The target is a rhodanese-like domain-containing protein from Butyricicoccus, and the sequence used here may be just one domain of it. The binding site is mostly helical, with a few loop residues, and mixes glutamates with aromatic side chains.

Target sequence: MQIYRKTTQQMMADTRDKLILDLRKNREFRLGTIPGAVHIYWEDLQNQMQELPKDKPIYMMCYTGETSDEFAQWMQEHGWEAYSIEDGYRGFYRWQITQE

The binder is an antibody Fv, which starts as: VH: EVQLVESGAEVKKPGASVKVSCKASGYISPANYIHWVRQAPGQRLEWMGWISIGSGRTKYSQKFQDRVTITRDTSASTAYMELSSLRSEDTAIYYCARGTRKDDDDTGGTYVGPPEYWGQGTLVTVSS VL: QSALTQPASVSGSPGQSITISCTGTSSDVGNSNYVSWFQQHPGKAPKLMLYDVSKRPSGVSSRFSGSKSGNTASLTISGLQAEDEADYYCSSTTRSNIQVFGGGTKLTVL

Computed backbone of the complex, before any changes:
Amino acid sequence: MQIYRKTTQQMMADTRDKLILDLRKNREFRLGTIPGAVHIYWEDLQNQMQELPKDKPIYMMCYTGETSDEFAQWMQEHGWEAYSIEDGYRGFYRWQITQE
Amino acid sequence: EVQLVESGAEVKKPGASVKVSCKASGYISPANYIHWVRQAPGQRLEWMGWISIGSGRTKYSQKFQDRVTITRDTSASTAYMELSSLRSEDTAIYYCARGTRKDDDDTGGTYVGPPEYWGQGTLVTVSS
Amino acid sequence: QSALTQPASVSGSPGQSITISCTGTSSDVGNSNYVSWFQQHPGKAPKLMLYDVSKRPSGVSSRFSGSKSGNTASLTISGLQAEDEADYYCSSTTRSNIQVFGGGTKLTVL
Repeated sequence: MQIYRKTTQQMMADTRDKLILDLRKNREFRLGTIPGAVHIYWEDLQNQMQELPKDKPIYMMCYTGETSDEFAQWMQEHGWEAYSIEDGYRGFYRWQITQE
Repeated sequence: EVQLVESGAEVKKPGASVKVSCKASGYISPANYIHWVRQAPGQRLEWMGWISIGSGRTKYSQKFQDRVTITRDTSASTAYMELSSLRSEDTAIYYCARGTRKDDDDTGGTYVGPPEYWGQGTLVTVSS
Repeated sequence: QSALTQPASVSGSPGQSITISCTGTSSDVGNSNYVSWFQQHPGKAPKLMLYDVSKRPSGVSSRFSGSKSGNTASLTISGLQAEDEADYYCSSTTRSNIQVFGGGTKLTVL
């Protein structure tokens, strides 16, 4: 049903060459993000989506998952392989704690 | 710069339905919402509902929820509002307006921002 | 849906400042910073003048300012001009993402 959502664990298990986008504000990005993520605040992303590659998976993270869910659904309807990271940074943080 | 163009005026009989379209120029963002707001002659603005462009999820006012359906066609950059079982008191100008998702710093989530860019309105007249 | 309470009309002379109130409840105004104000001239669509209580969209004059205290939001127009004569509506976004409009205030510039 929700083909646009992936857990942090599922994203980490995806070994393909992938793009990870942190859609949060710069302040939040600088305090900590998913390793390898590229920062683009969601307001800026909406003007730049056509520059994103259509030939590899794109994982998007925001703080709670709400904003990235909207972008992932839209992008999948328009030909991108796009995923929202379930629970956003909160989900990543919970997963990270379980790796300790 | 966003412009919203609504379909033309309609004249309907009681019991019929009307479907108003709202086409956006430059309308691409999955973070946008289309609100529908009506205004009967000489009366206040009434919010009817919104649709999320990204997900297609809707929210309806309690007053209209049994009679209104809001949809969108992302390939045509167009949203639609259909109001069924029309009555004479449904005579009004029906506006579409674009809002955007806003960050909520208190919860870390988001909320649906206000109608920011408005169409010019569609007059729907319901008369027997 | 409940409406926010606004005075039916206010008036002022050119150059004066006026304030329009918008009173709701804790669920729509008191605990929310999602209050907006709209200006509507006769025969025209509404125009967003303020959002998030006090923020101005690009192109809106700094003569328009907003504030909130308790369950009441306020729009203040300073340096009143003839073209400010219009209907003014407040709105709030509730925590369930429902929009609630005020009943509107007719501003007359004398």

Every structure and binding outcome here comes from computation, with no experimental measurement behind it. Residues are numbered sequentially along each chain, rather than by an antibody scheme, and binder residues are marked VH or VL.

In the starting model, VH P30 and A31 of CDR-H1 rest on a patch formed by target W42, M49, F71 and W74. CDR-H2 gathers around target E70, while CDR-H3 reaches target K25, Y41, W42, E66 and T67. At each step, a script makes one or more swaps in the baseline, meaning the best design so far.

Does VH S52D bind more tightly or more loosely than the starting design? Far more loosely, the prediction says. The CDR-H2 serine hydrogen-bonds to target E70, and with aspartate the model finds no reliable binding arrangement. Putting one negative charge beside another is a likely cause, though the added bulk may matter too.

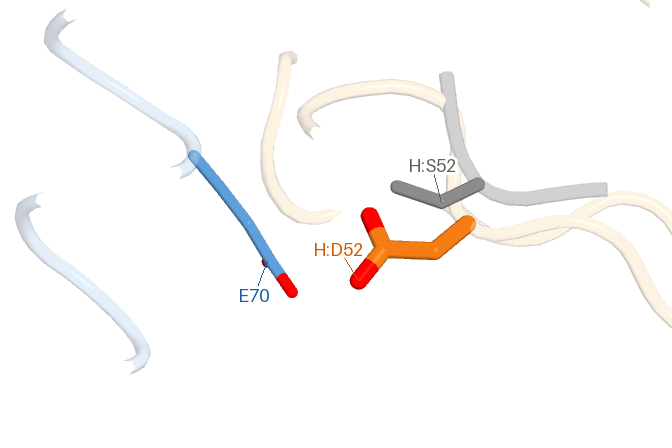
VH S52D beside target E70, with the old side chain in gray, the new one in orange and the target in blue. In every panel, a dashed line is a polar contact in that particular model; the text goes by what most predictions agree on, which may be fewer bonds.

Is VH R57D beneficial, detrimental or neutral? Detrimental to predicted binding. This CDR-H2 arginine forms a salt bridge with target E70, despite lying near the positive target R5. Aspartate makes no lasting contact, and VH S55 loses its hydrogen bonds to target E70, although VH Y33 gains one. Reversing the charge probably unsettles the loop's hold on that glutamate.

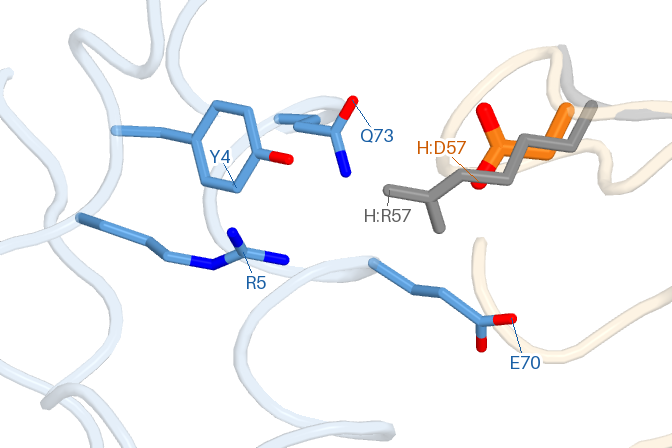
VH R57D with target Y4, R5, E70 and Q73.

Does VH P30E + G54W raise, lower or preserve binding? It sharply lowers computed binding. VH P30 had nestled against target M49, F71 and W74, while VH G54 in CDR-H2 only grazed target E70, Q73 and W74. The variant cannot be placed with confidence. A charge in a greasy patch or a large ring in a tight space could each be responsible.

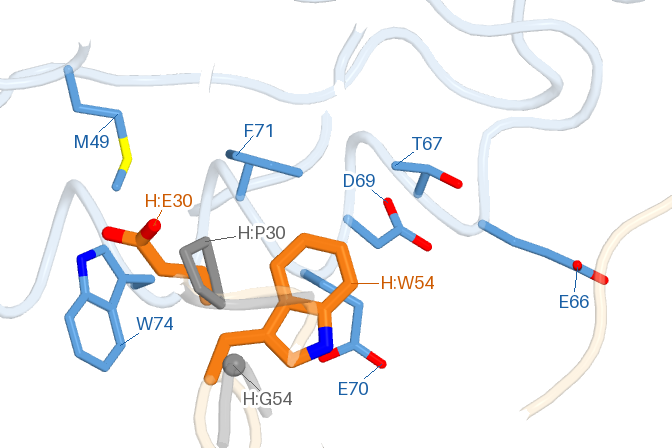
VH P30E + G54W laid onto the earlier design's pose, near target M49, E70, F71 and W74.

Would VH N32S + D105T hold the target more firmly? No, less firmly in the model. VH position 32, in CDR-H1, has no stable contact before or after. In CDR-H3, threonine gives up the salt bridge from VH D105 to target K25. That loss is a plausible cause, but this step does not separate the swaps.

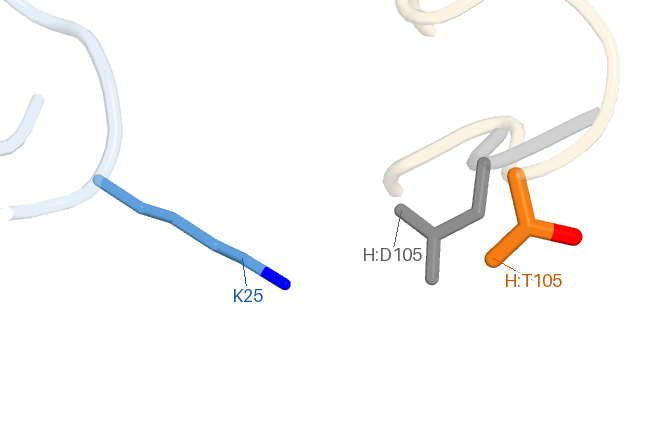
VH D105T beside target K25.

Where does VH G108P stand relative to the baseline? Behind it in predicted binding. The CDR-H3 glycine just brushes target Y63, and proline settles against that ring. The added contact does not explain the setback; perhaps the loop needs glycine's backbone freedom.

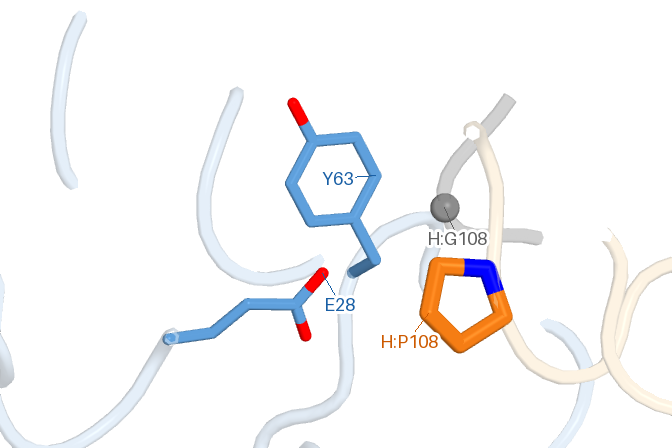
VH G108P near target E28 and Y63, with the old binder laid onto the new pose.

Is binding tighter or looser with VH T110S? Tighter, by prediction, so this variant becomes the baseline. The CDR-H3 threonine hydrogen-bonds to target E66, whereas serine bonds to target T67. Elsewhere, VH Y33 gains a hydrogen bond to target E70, and VH R101 loses its salt bridge to the same glutamate. Shedding a methyl group may let the hydroxyl find a better-placed partner.

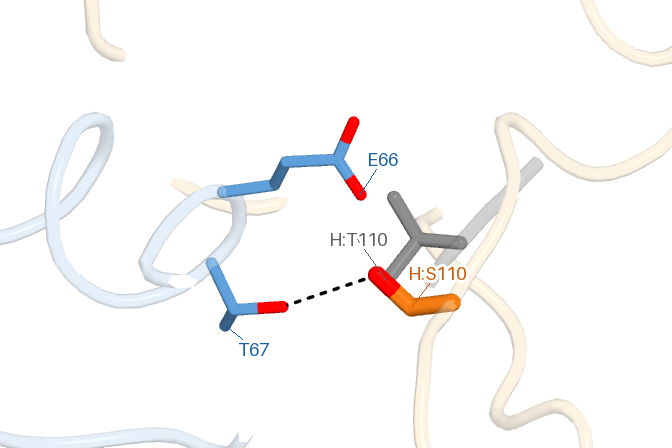
VH T110S with target E66 and T67.

Should we call VH S55P beneficial, detrimental or neutral? Strongly detrimental, as modelled. This CDR-H2 serine hydrogen-bonds to target E70 through both backbone and side chain, and leans on target Q73. With proline, no convincing complex emerges. Proline has neither a backbone NH nor a hydroxyl, so it presumably cannot supply the donors that the glutamate needs.

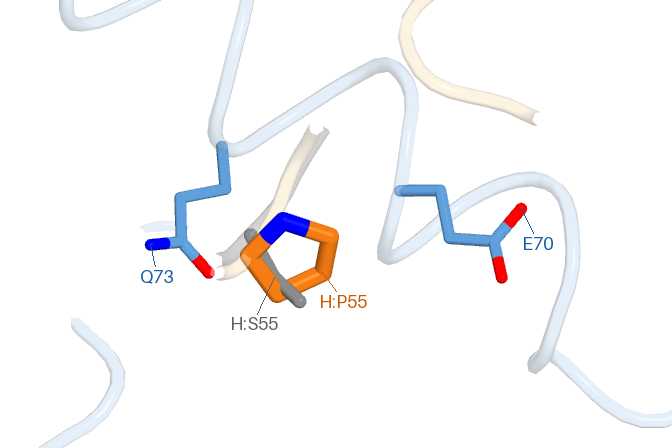
VH S55P with target E70 and Q73.

What does VH E116D do to binding: raise, lower or preserve it? It lowers predicted binding. Neither acid at this CDR-H3 position keeps a contact with the target. VH R101 even gains packing against target E66 and a salt bridge to target E70, so the contacts leave this result unexplained.

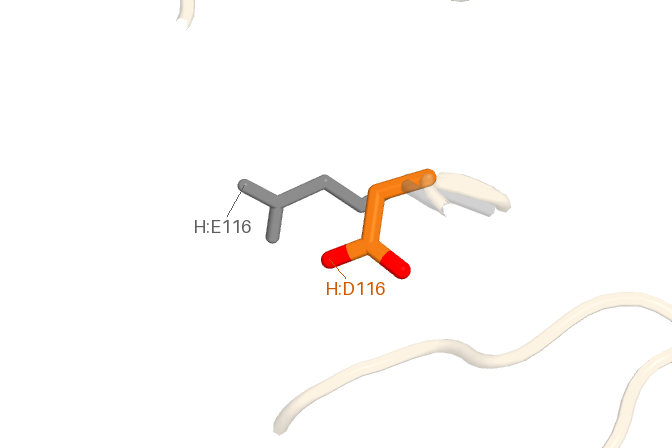
VH E116D, with no target residue close enough to draw.

Would VH G54V + R101L give a firmer grip? No, a much weaker one is predicted. In the baseline, VH G54 skims target E70, Q73 and W74, while VH R101 in CDR-H3 forms a salt bridge with target E66 and rests on target T67. The variant has no dependable pose. Valine may crowd CDR-H2, and leucine cannot pair with an acid, but their shares of the damage are unknown.

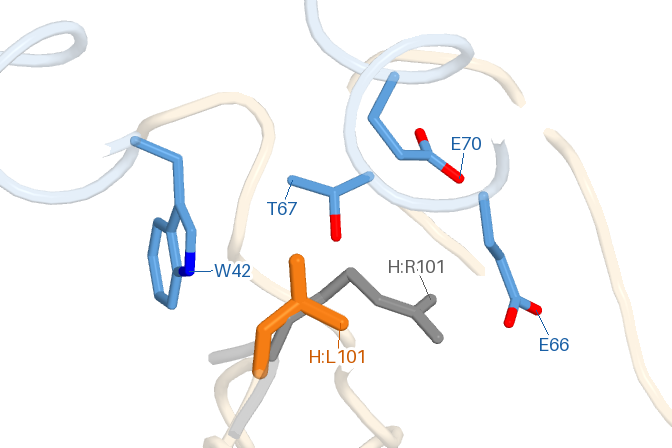
VH R101L among target W42, E66, T67 and E70.

Where does VH G54N land against the baseline? Far behind, in the calculation. Asparagine presses on target W74, where glycine made only glancing contact, and VH P30 gains contact with target E70. Meanwhile, VH S55 loses its backbone hydrogen bond to target E70, framework VH R72 its salt bridge to target E77, and VH A31 its packing on target F71. This lone swap suggests that a side chain here pushes the surrounding interface out of place.

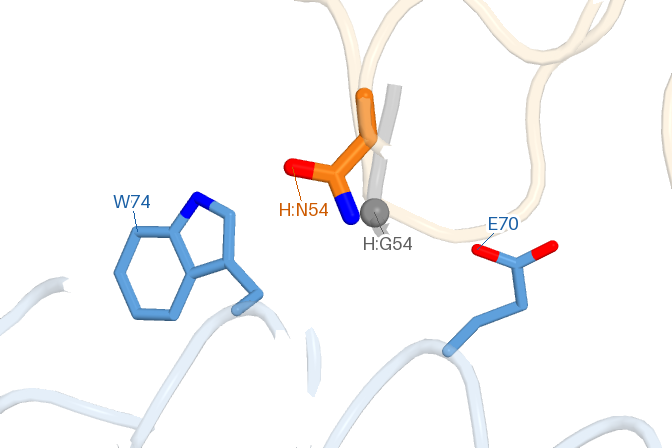
VH G54N with target E70 and W74.

Does VH D105Y bind more tightly or more loosely than the baseline? More loosely, according to the model. Tyrosine lies against target K25 and E28 but gives up aspartate's salt bridge to the lysine. Nearby VH D103 also loses its hold on target K25 and its hydrogen bond to target Y41. New contacts from VH R101 and S110 to target E66 apparently cannot replace that charge pairing.

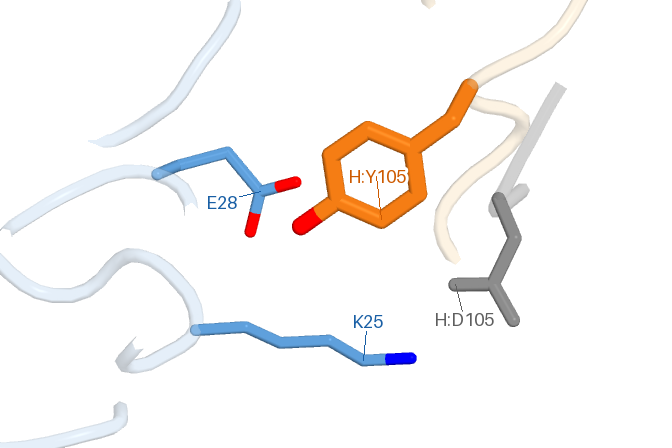
VH D105Y with target K25 and E28.

Is VH Y33T + S52K helpful, harmful or neutral? Very harmful to computed binding. Both original residues hydrogen-bond to target E70. Threonine loses that contact, while lysine packs against the glutamate and forms a salt bridge with it. At target E66, VH S110 gains a hydrogen bond and VH R101 loses its salt bridge. A complementary charge seems a poor substitute for the original network, though either swap could be at fault.

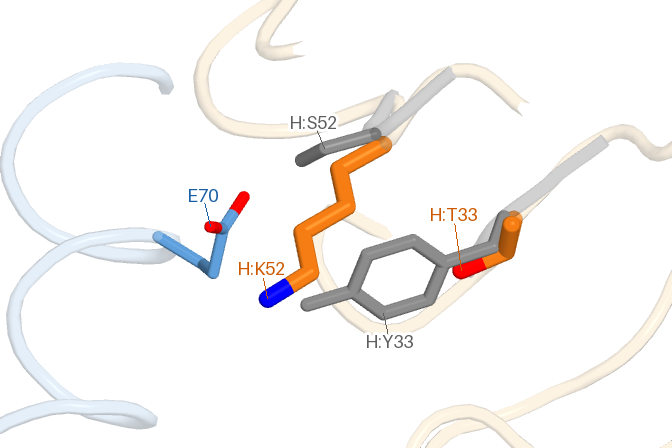
VH Y33T + S52K around target E70.

Does VH S52N raise, lower or preserve binding? It lowers predicted binding by a wide margin. Asparagine touches target E70 without making serine's hydrogen bond. VH S55 loses its bonds to that glutamate too, and VH D103 loses its salt bridge to target K25, although VH R101 gains one to target E70. With acidic, basic and neutral replacements all appearing in much poorer variants, serine's small size probably matters.

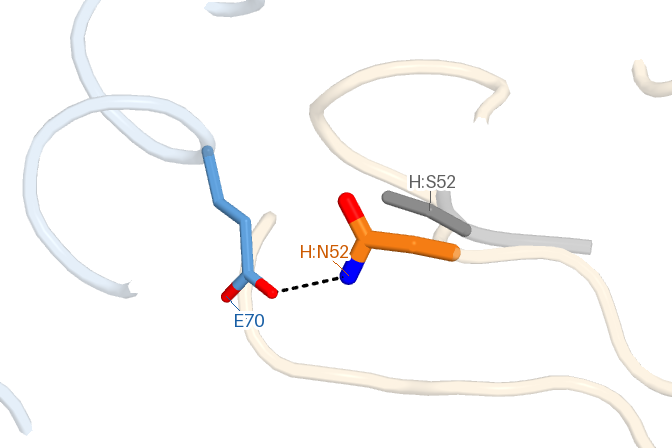
VH S52N beside target E70.

Would the antibody hold on more firmly with VL I98E? No, about as firmly as before in the prediction, and the swap is not kept. Neither isoleucine nor glutamate at this CDR-L3 position has a persistent target contact, which may be why such a change in chemistry matters so little.

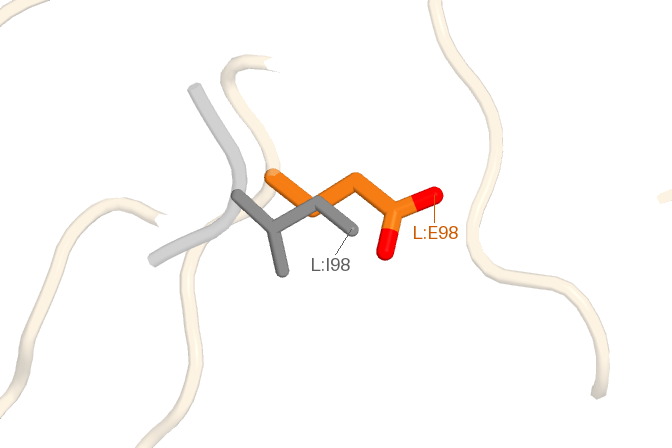
VL I98E, with no target residue near enough to show.

How does VH G54S + D105E compare with the baseline? It falls far behind in modelled binding. Serine goes beyond glycine's light touch, hydrogen-bonding to target E70 and resting on target W74, and glutamate keeps the salt bridge to target K25. VH R57 gains a salt bridge to target E70, but VH S55 loses its backbone bond there. That echoes VH G54N and hints at crowding, although the longer acid may contribute.

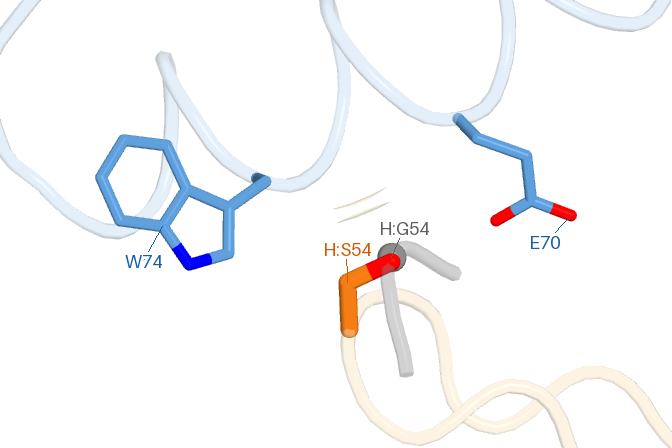
VH G54S with target E70 and W74.

Does VH G56R + G99S make binding tighter or looser? Tighter, as computed, and both swaps join VH T110S in the baseline. Neither glycine had a regular partner on the target. The new CDR-H2 arginine forms a salt bridge with target E77, while the CDR-H3 serine still has no steady contact. Framework VH A76 now meets target W74, and VH R101 hydrogen-bonds to target T67. The new charge pair is an appealing explanation, but an indirect effect of the serine cannot be excluded.

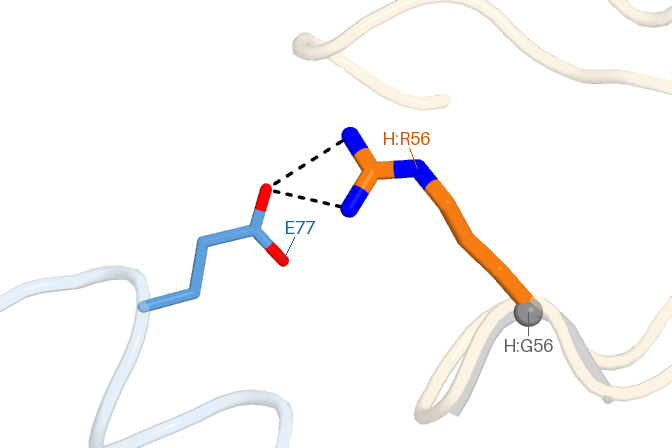
VH G56R beside target E77.

Is VH Y27L + G54W beneficial, detrimental or neutral? Severely detrimental, the model predicts. VH Y27 in CDR-H1 lies against target Q46 and hydrogen-bonds to its backbone, a bond that a leucine side chain cannot make. Tryptophan adds bulk where glycine only just met target E70, Q73 and W74. No trustworthy pose results, which fits the earlier swaps at VH G54 without ruling out a cost from losing the tyrosine.

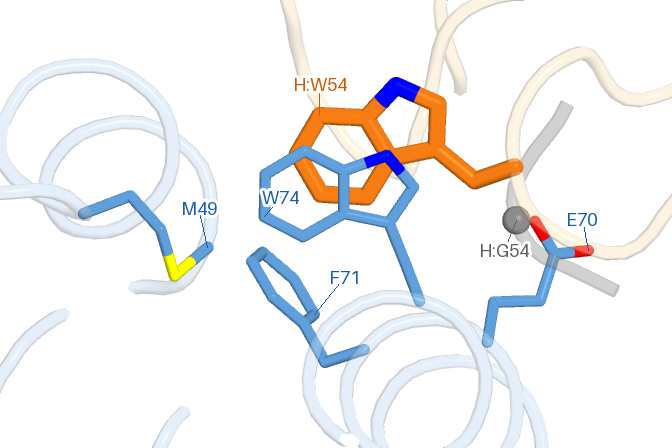
VH G54W among target M49, E70, F71 and W74.

The best design overall carries VH G56R + G99S + T110S. It is predicted to bind far better than the starting antibody, and its interface is modelled with confidence.

Final sequence: VH: EVQLVESGAEVKKPGASVKVSCKASGYISPANYIHWVRQAPGQRLEWMGWISIGSRRTKYSQKFQDRVTITRDTSASTAYMELSSLRSEDTAIYYCARSTRKDDDDTGGSYVGPPEYWGQGTLVTVSS VL: QSALTQPASVSGSPGQSITISCTGTSSDVGNSNYVSWFQQHPGKAPKLMLYDVSKRPSGVSSRFSGSKSGNTASLTISGLQAEDEADYYCSSTTRSNIQVFGGGTKLTVL

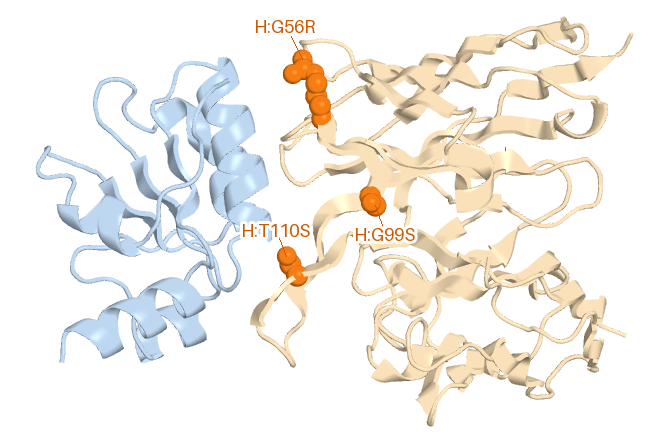
The whole final complex, with the target in pale blue, the binder in pale orange and the side chains of VH G56R + G99S + T110S as orange spheres.

For this target, the predictions favor a binder that surrounds target E70 with hydrogen-bond donors: small serines at VH 52 and 55 and a tyrosine at VH 33, with glycine kept at VH 54. Beside them, nonpolar VH P30, A31, I53 and A76 cover the patch of target W42, M49, F71 and W74, while VH Y27 and S29 hydrogen-bond to target Q46.

Around that center, they favor matched charges: arginines at VH 56 and 72 facing target E77, arginine at VH 101 facing target E66, and aspartates at VH 103 and 105 facing target K25. At VH 110, they prefer serine, which reaches target T67, to threonine.

They argue against larger residues at VH 52 or 54, proline at VH 55 or 108, aspartate at VH 57, and trading the salt bridges to target K25 for packing. In these models, a new contact seldom pays when it disturbs the hydrogen bonds between CDR-H2 and target E70.